A nanobody against a DUF2750 domain-containing protein

The starting design was a nanobody that laid all three complementarity-determining regions (CDRs) against a face of helices and strands on a DUF2750 domain-containing protein from Pseudomonas morbosilactucae. All structures were models, and effects on binding were predicted by scoring them, not measured.

Target sequence: MTAHPQKLHNLLQMAPEARLDYFIRKIADFEVVWALVDAQGHLARGLDRSSVPFWPEEAIATLCACGPWQGFSAQPMVVTDFLARCPGLQVEVFPVPDQPGLRPDMAELVQQIREELAQYE

Starting nanobody: QVQLQESGGGLVQAGGSLRLSCAKSGRDSTLIDVGWFRQAPGKEREFVAAIKWRRGRTNYADSVKGRFTILRDKGMNTAYLQMNSLEPEDTAVYYCAARVIDSSESGLQVFWGQGTQVTVSS

In silico complex, binder last:
């Protein structure tokens, strides 16, 4: 099922803090997180070369496969695997073509995601 | 490469119970969730129940809530649908489906079983 074009457009216009909140809610609900990978399977990196961007939905990640990530494709990750990788990672949350994503404190991000996951029990 | 095999269908009288199984085999991969769908003659396929694989969260269609229970056994890579208090309108072919991450593929893949007939007589 393709995402509704109007929804995608609205999401791309959100402020970074709103995109972070949306990311946490959506990955807790779907239990899937999306990255971009190159043809060799290497994860995309942020412009600072130290962060790794992640998105809440495949369609959003695919739209962001532009500019420095031209030719990358969306790769899903189970949310529990994502959380297990967080101690060794700096995540850039939901960047869009015109605006970088927040790079939250990783311990706080993990806690917020776990709290959101608990709300669905 | 990934295969889903349903079993446990059959004929049962109204008020009875059946337990369907959906076993995943084939290529090593990560299950995201497993769901059951059903299709009665002349009708569209409809959602019945689903379970998130790792955390175990369940969802049910309103028409089966309280009567059907979805379960999983992660060690056997098998989901079950326990169907109690069966009614004639539950008669359908029941299909399992799974959302899967295969390490050699990008994107999520969806696999379907071939279906198992459930017939509820009045």

Numbering ran sequentially along each chain, not by an antibody scheme. The binder's basic CDR2 faced an acidic region: Lys52 lay against target Phe30 and Glu31, while Arg54, Arg55 and Arg57 formed salt bridges with the target's carboxylates. Binder Ile32 in CDR1 rested on target Val32 and Val78. In CDR3, Ile101 covered target Pro76 and Met77, and Leu108 met target Trp34 and Pro76. This design was the first reference.

1. Ser106Asn/Leu108Met was computed to be about neutral, and the reference stood. Like the serine, binder Asn106 only grazed the target strand around Ala74. Met108 kept the leucine's contact with target Trp34 but lost Pro76, so a more flexible chain offered no evident advantage.

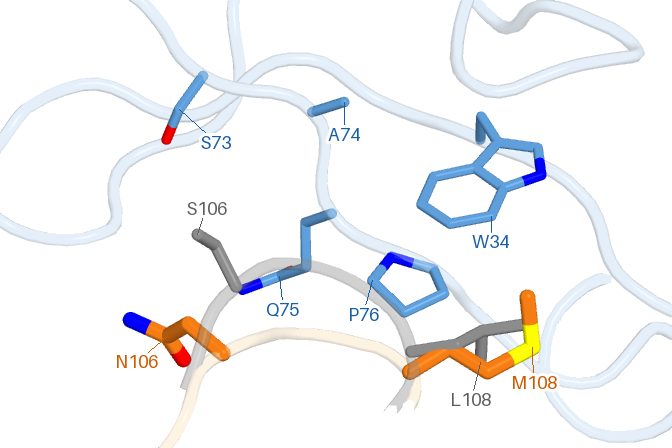
Ser106Asn/Leu108Met beside target Trp34 and Ser73 to Pro76, with old side chains gray, new ones orange and target residues blue. Each close-up shows one of several predicted models, with close polar atoms joined by dashes; the text follows the consensus of the predictions, so the two can differ.

2. Lys52Leu/Ser106Ala was predicted to impair binding and was dropped. Binder Lys52 had donated a hydrogen bond to the backbone of target Asp29, which a leucine side chain cannot do, whereas Ser106 had hardly reached the target. The lysine seemed the likelier loss, but the mutations were not separated and the variant could not be placed reliably.

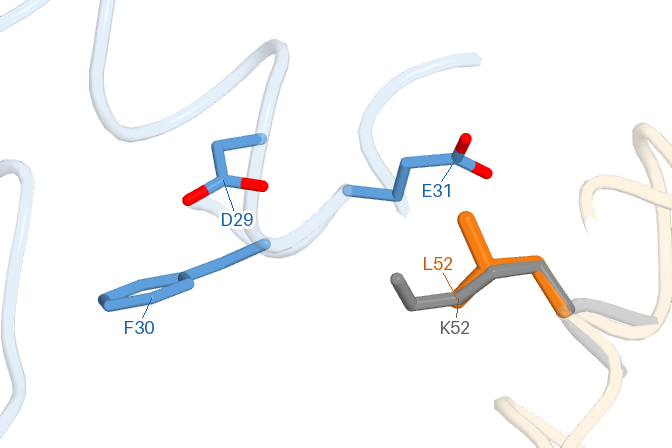
Lys52Leu, laid onto the earlier pose, with target Asp29, Phe30 and Glu31.

3. Leu108Phe was superior by the score and became the reference. The new ring stayed on target Trp34 but gave up Pro76, and binder Ile32 and Arg54 lost contact with target Val78. In return, binder Gly107 gained a main-chain hydrogen bond with target Ala74. An aromatic partner may have suited the tryptophan's broad face and settled CDR3 against the strand.

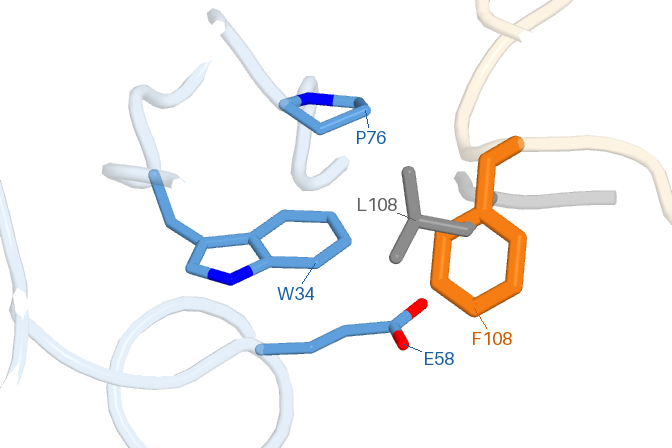
Leu108Phe with target Trp34, Glu58 and Pro76.

4. Lys52Met/Arg55Ser was computed to be strongly unfavorable and was discarded. Binder Lys52 had bonded to the backbone of target Asp29, and Arg55 had formed salt bridges with target Glu31 and Glu121. Two positive charges left an acidic site together, and without a dependable model of the complex their shares in the loss were unclear.

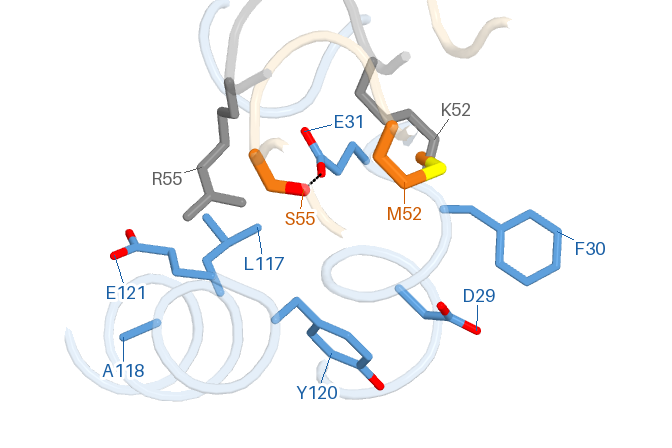
Lys52Met/Arg55Ser with target Asp29, Glu31, Leu117 and Glu121.

5. Arg54Ile was inferior by the score and was not kept. The binder's arginine had made a hydrogen bond to target Thr80 and a salt bridge with Asp81. An isoleucine side chain could supply neither, which plausibly explained the decline, although the variant's position was uncertain.

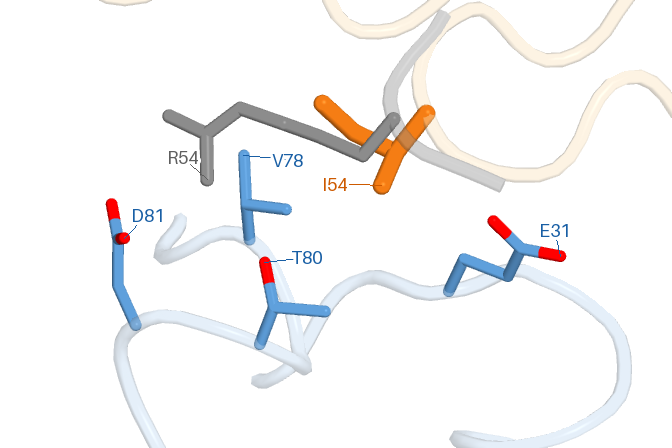
Arg54Ile with target Glu31, Val78, Thr80 and Asp81.

6. Arg55Ser alone was predicted to impair binding severely, leaving the reference in place. Besides its salt bridges, binder Arg55 had lain against target Glu31, Thr80, Leu117 and Glu121 and bonded to the Leu117 backbone. No trustworthy pose emerged. Serine removed both charge and bulk, so either could have mattered.

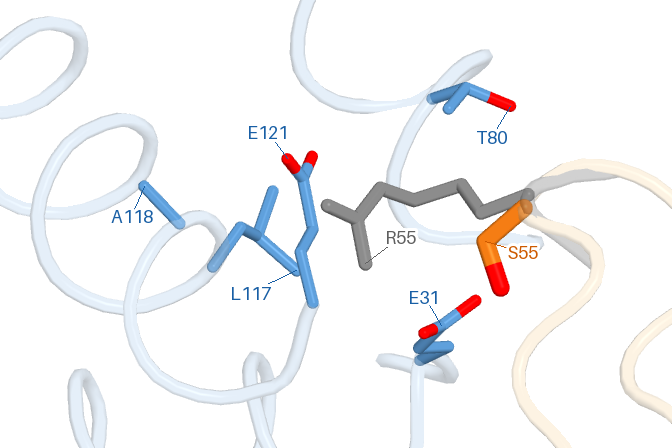
Arg55Ser, superimposed on the earlier pose, with target Glu31, Thr80, Leu117 and Glu121.

7. Ile32Tyr was predicted to improve binding and was carried forward with Phe108. Binder Tyr32 preserved the contact with target Val32 and added a hydrogen bond to the backbone of target Phe30, while binder Arg54 regained target Val78. Tyrosine probably suited this site by offering a ring to the nonpolar surface and a hydroxyl to the main chain beside it.

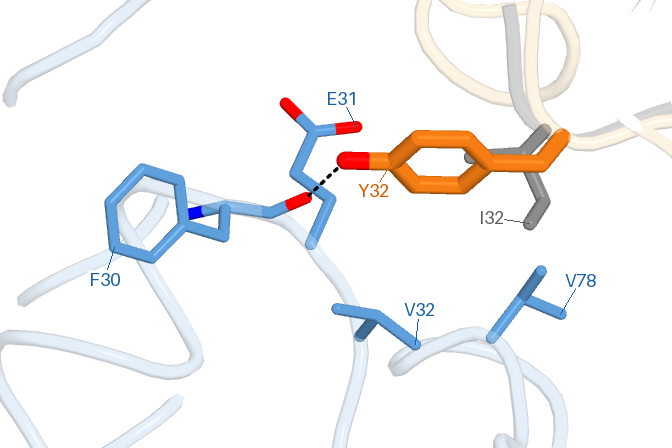
Ile32Tyr with target Phe30, Glu31, Val32 and Val78.

8. Arg55Leu/Asp102Leu was computed to be favorable, and both mutations entered the reference. Binder Leu55 still lay against target Glu31 and Thr80, though the arginine's salt bridges and its contacts with target Leu117 were gone. Binder Arg57 took up a salt bridge with target Glu31 and a hydrogen bond to the Ala28 backbone. In CDR3, Leu102 only brushed target Gln75, as the aspartate had, but the backbone of binder Glu105 now bonded to that glutamine. Neither mutation could be credited alone, yet a charge at position 55 appeared dispensable.

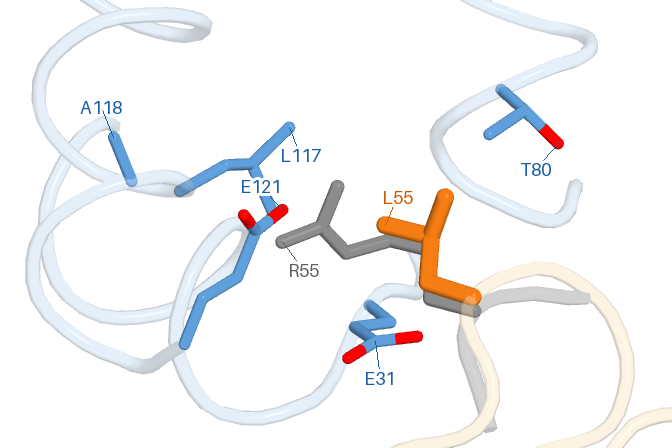
Arg55Leu with target Glu31, Thr80, Leu117 and Glu121.

9. Tyr32Val was far inferior by the score, so tyrosine stayed. The binder's new valine scarcely reached target Val32 and Val78 and lost the hydrogen bond to target Phe30. Binder Arg57 also lost its bond to target Ala28 and its salt bridge with Glu31, suggesting that the tyrosine helped to seat CDR2 as well. A new contact between binder Leu55 and target Leu117 did not compensate.

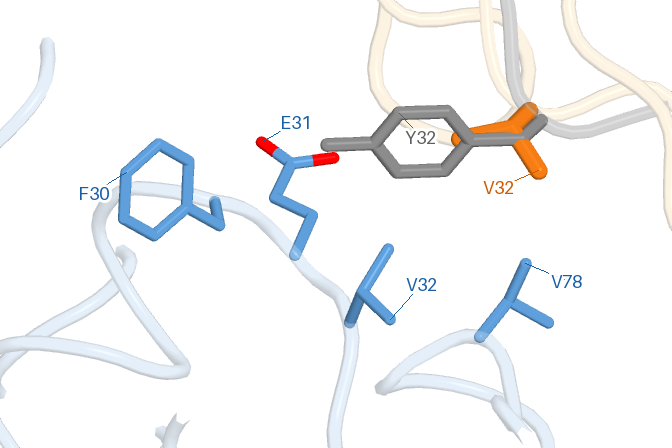
Tyr32Val with target Phe30, Glu31, Val32 and Val78.

10. Gly107His was computed to be highly unfavorable and was rejected. Binder Gly107 had paired its backbone with that of target Ala74. Such a close approach may have left no room for a bulky side chain, or required glycine's conformational freedom, but the variant gave no reliable complex to show which.

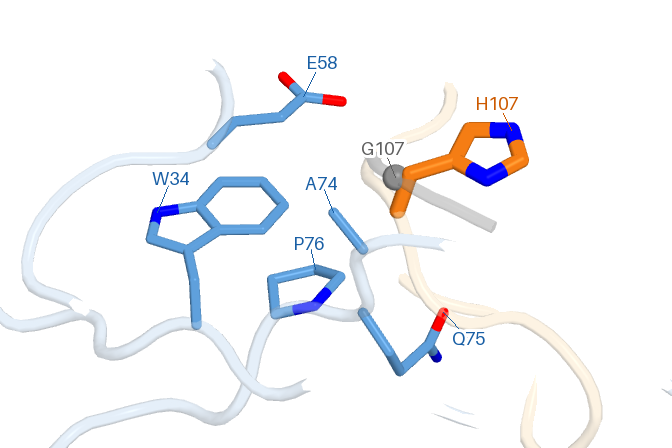
Gly107His, laid onto the earlier pose, with target Trp34, Glu58 and Ala74 to Pro76.

11. Arg54Ile, repeated on the newer reference, was predicted to impair binding greatly and was set aside. This time binder Ile54 could be placed, resting on target Val78 and Thr80, but the hydrogen bond to Thr80 and salt bridge with Asp81 had vanished. Binder Leu55 also lost target Thr80. Nonpolar contact apparently could not replace the arginine's polar bonds.

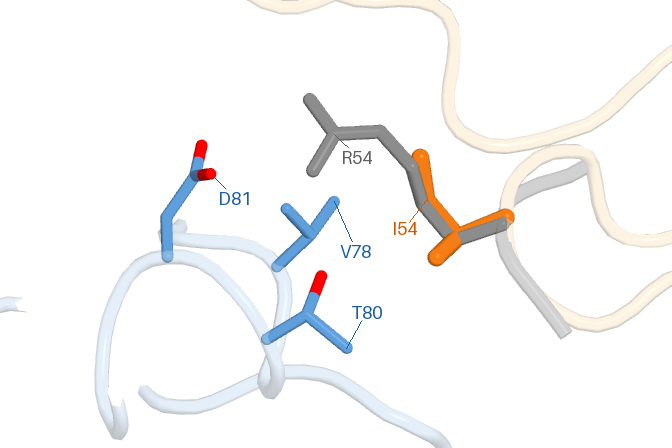
Arg54Ile with target Val78, Thr80 and Asp81.

12. Leu55Ser was markedly inferior by the score, and leucine was retained. Binder Leu55 had covered target Glu31 and Thr80, while the serine variant found no convincing pose. Since serine had now fared poorly against both arginine and leucine, the position seemed to need a side chain large enough to pack, whether charged or not.

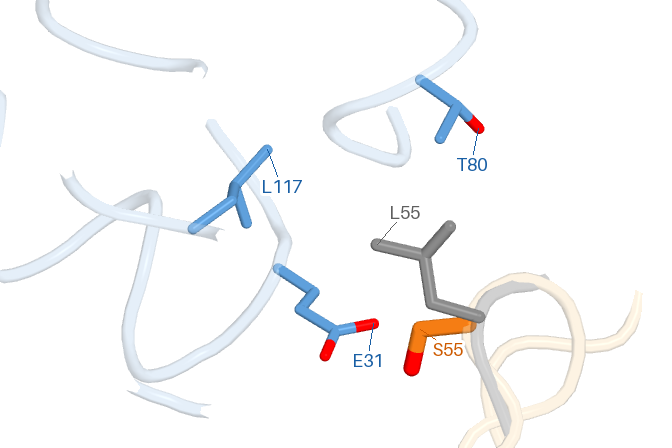
Leu55Ser, superimposed on the earlier pose, with target Glu31, Thr80 and Leu117.

13. Lys52Met was computed to be unfavorable and was not adopted. In this reference, binder Lys52 simply lay against target Glu31. Methionine did the same, and binder Leu55 even gained target Leu117, so the contacts did not explain the result. The lysine's charge may have complemented the acidic surroundings without a direct salt bridge, consistent with rounds 2 and 4.

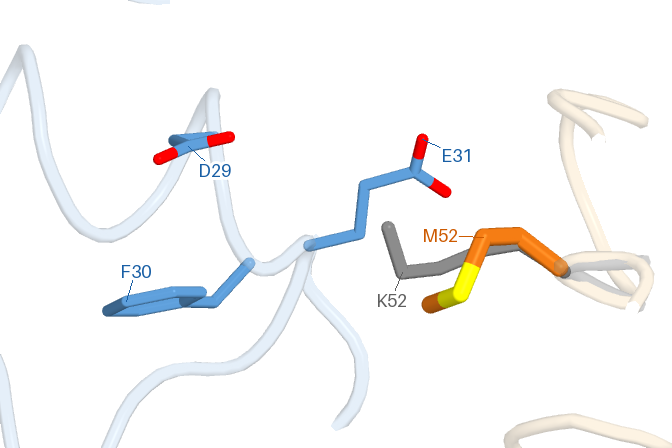
Lys52Met with target Asp29, Phe30 and Glu31.

14. Arg54Ile/Phe108Leu was predicted to impair binding sharply, and the reference held. Binder Ile54 lost the arginine's contacts with target Val78 and Asp81 and merely skimmed Thr80, from which binder Leu55 also withdrew. Binder Leu108 kept target Trp34 and Pro76 but lost Val32. Both mutations could have contributed, and a new hydrogen bond from the binder's Leu102 backbone to target Gln75 did not offset the losses.

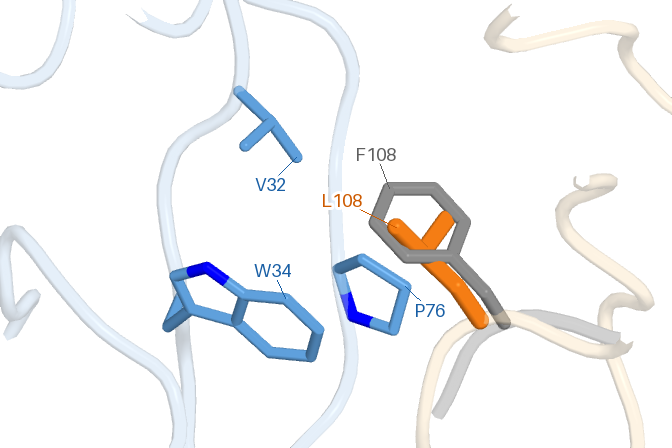
Phe108Leu with target Val32, Trp34 and Pro76.

15. Phe108Leu by itself was far inferior by the score, so phenylalanine remained. The binder's ring had by now spanned target Val32, Trp34 and Pro76, whereas leucine reached only the latter two. The bond between the binder's Glu105 backbone and target Gln75 also disappeared. In agreement with round 3, the aromatic side chain seemed to fit this hydrophobic patch better and to support the nearby loop.

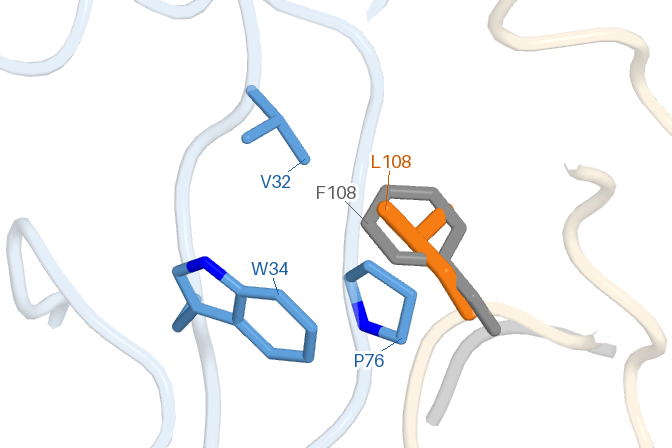
The single Phe108Leu mutation beside target Val32, Trp34 and Pro76.

16. Thr30Phe was computed to be very unfavorable and was left out. Binder Thr30 in CDR1 had rested on target Val78. A much larger ring may have crowded that contact, although the variant could not be positioned with enough confidence to tell.

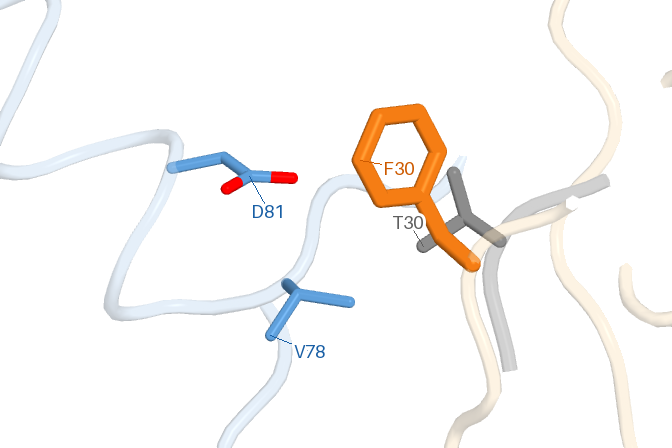
Thr30Phe with target Val78 and Asp81.

The best design overall came from round 8 and carried Ile32Tyr/Arg55Leu/Asp102Leu/Leu108Phe. It was far superior to the start by the score, and its interface was predicted with moderate confidence.

Final nanobody: QVQLQESGGGLVQAGGSLRLSCAKSGRDSTLYDVGWFRQAPGKEREFVAAIKWRLGRTNYADSVKGRFTILRDKGMNTAYLQMNSLEPEDTAVYYCAARVILSSESGFQVFWGQGTQVTVSS

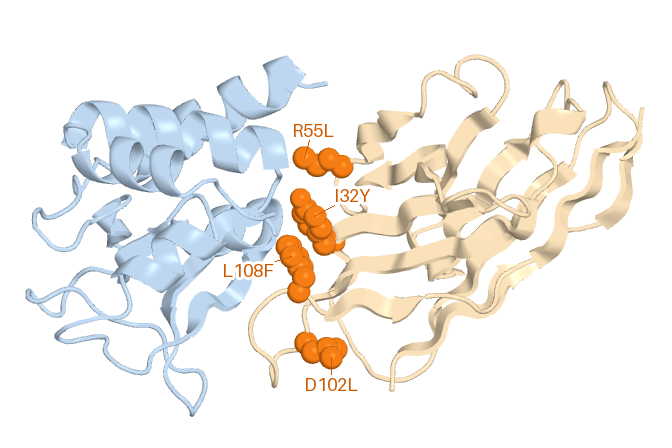
The final complex, with the target pale blue, the binder pale orange and side chains that differ from the start as orange spheres.

Against this target, the predictions favored aromatic side chains on the nonpolar strands and selected positive charges at the acidic residues. Binder Tyr32 covered target Val32 and Val78 while bonding to the Phe30 backbone, and binder Phe108 spanned target Val32, Trp34 and Pro76. In CDR2, they favored Arg54 opposite target Thr80 and Asp81, Lys52 beside target Glu31, and a side chain with the bulk of leucine at position 55. Binder Arg57, paired with target Asp29 and Glu31, and binder Ile101, on target Pro76 and Met77, also carried the modelled interface but were never varied. The backbones of binder Glu105 and Gly107 tied CDR3 to target Gln75 and Ala74. The predictions argued against neutral hydrophobic replacements at binder positions 52 and 54, smaller side chains at 32, 55 and 108, and bulky rings at 30 and 107.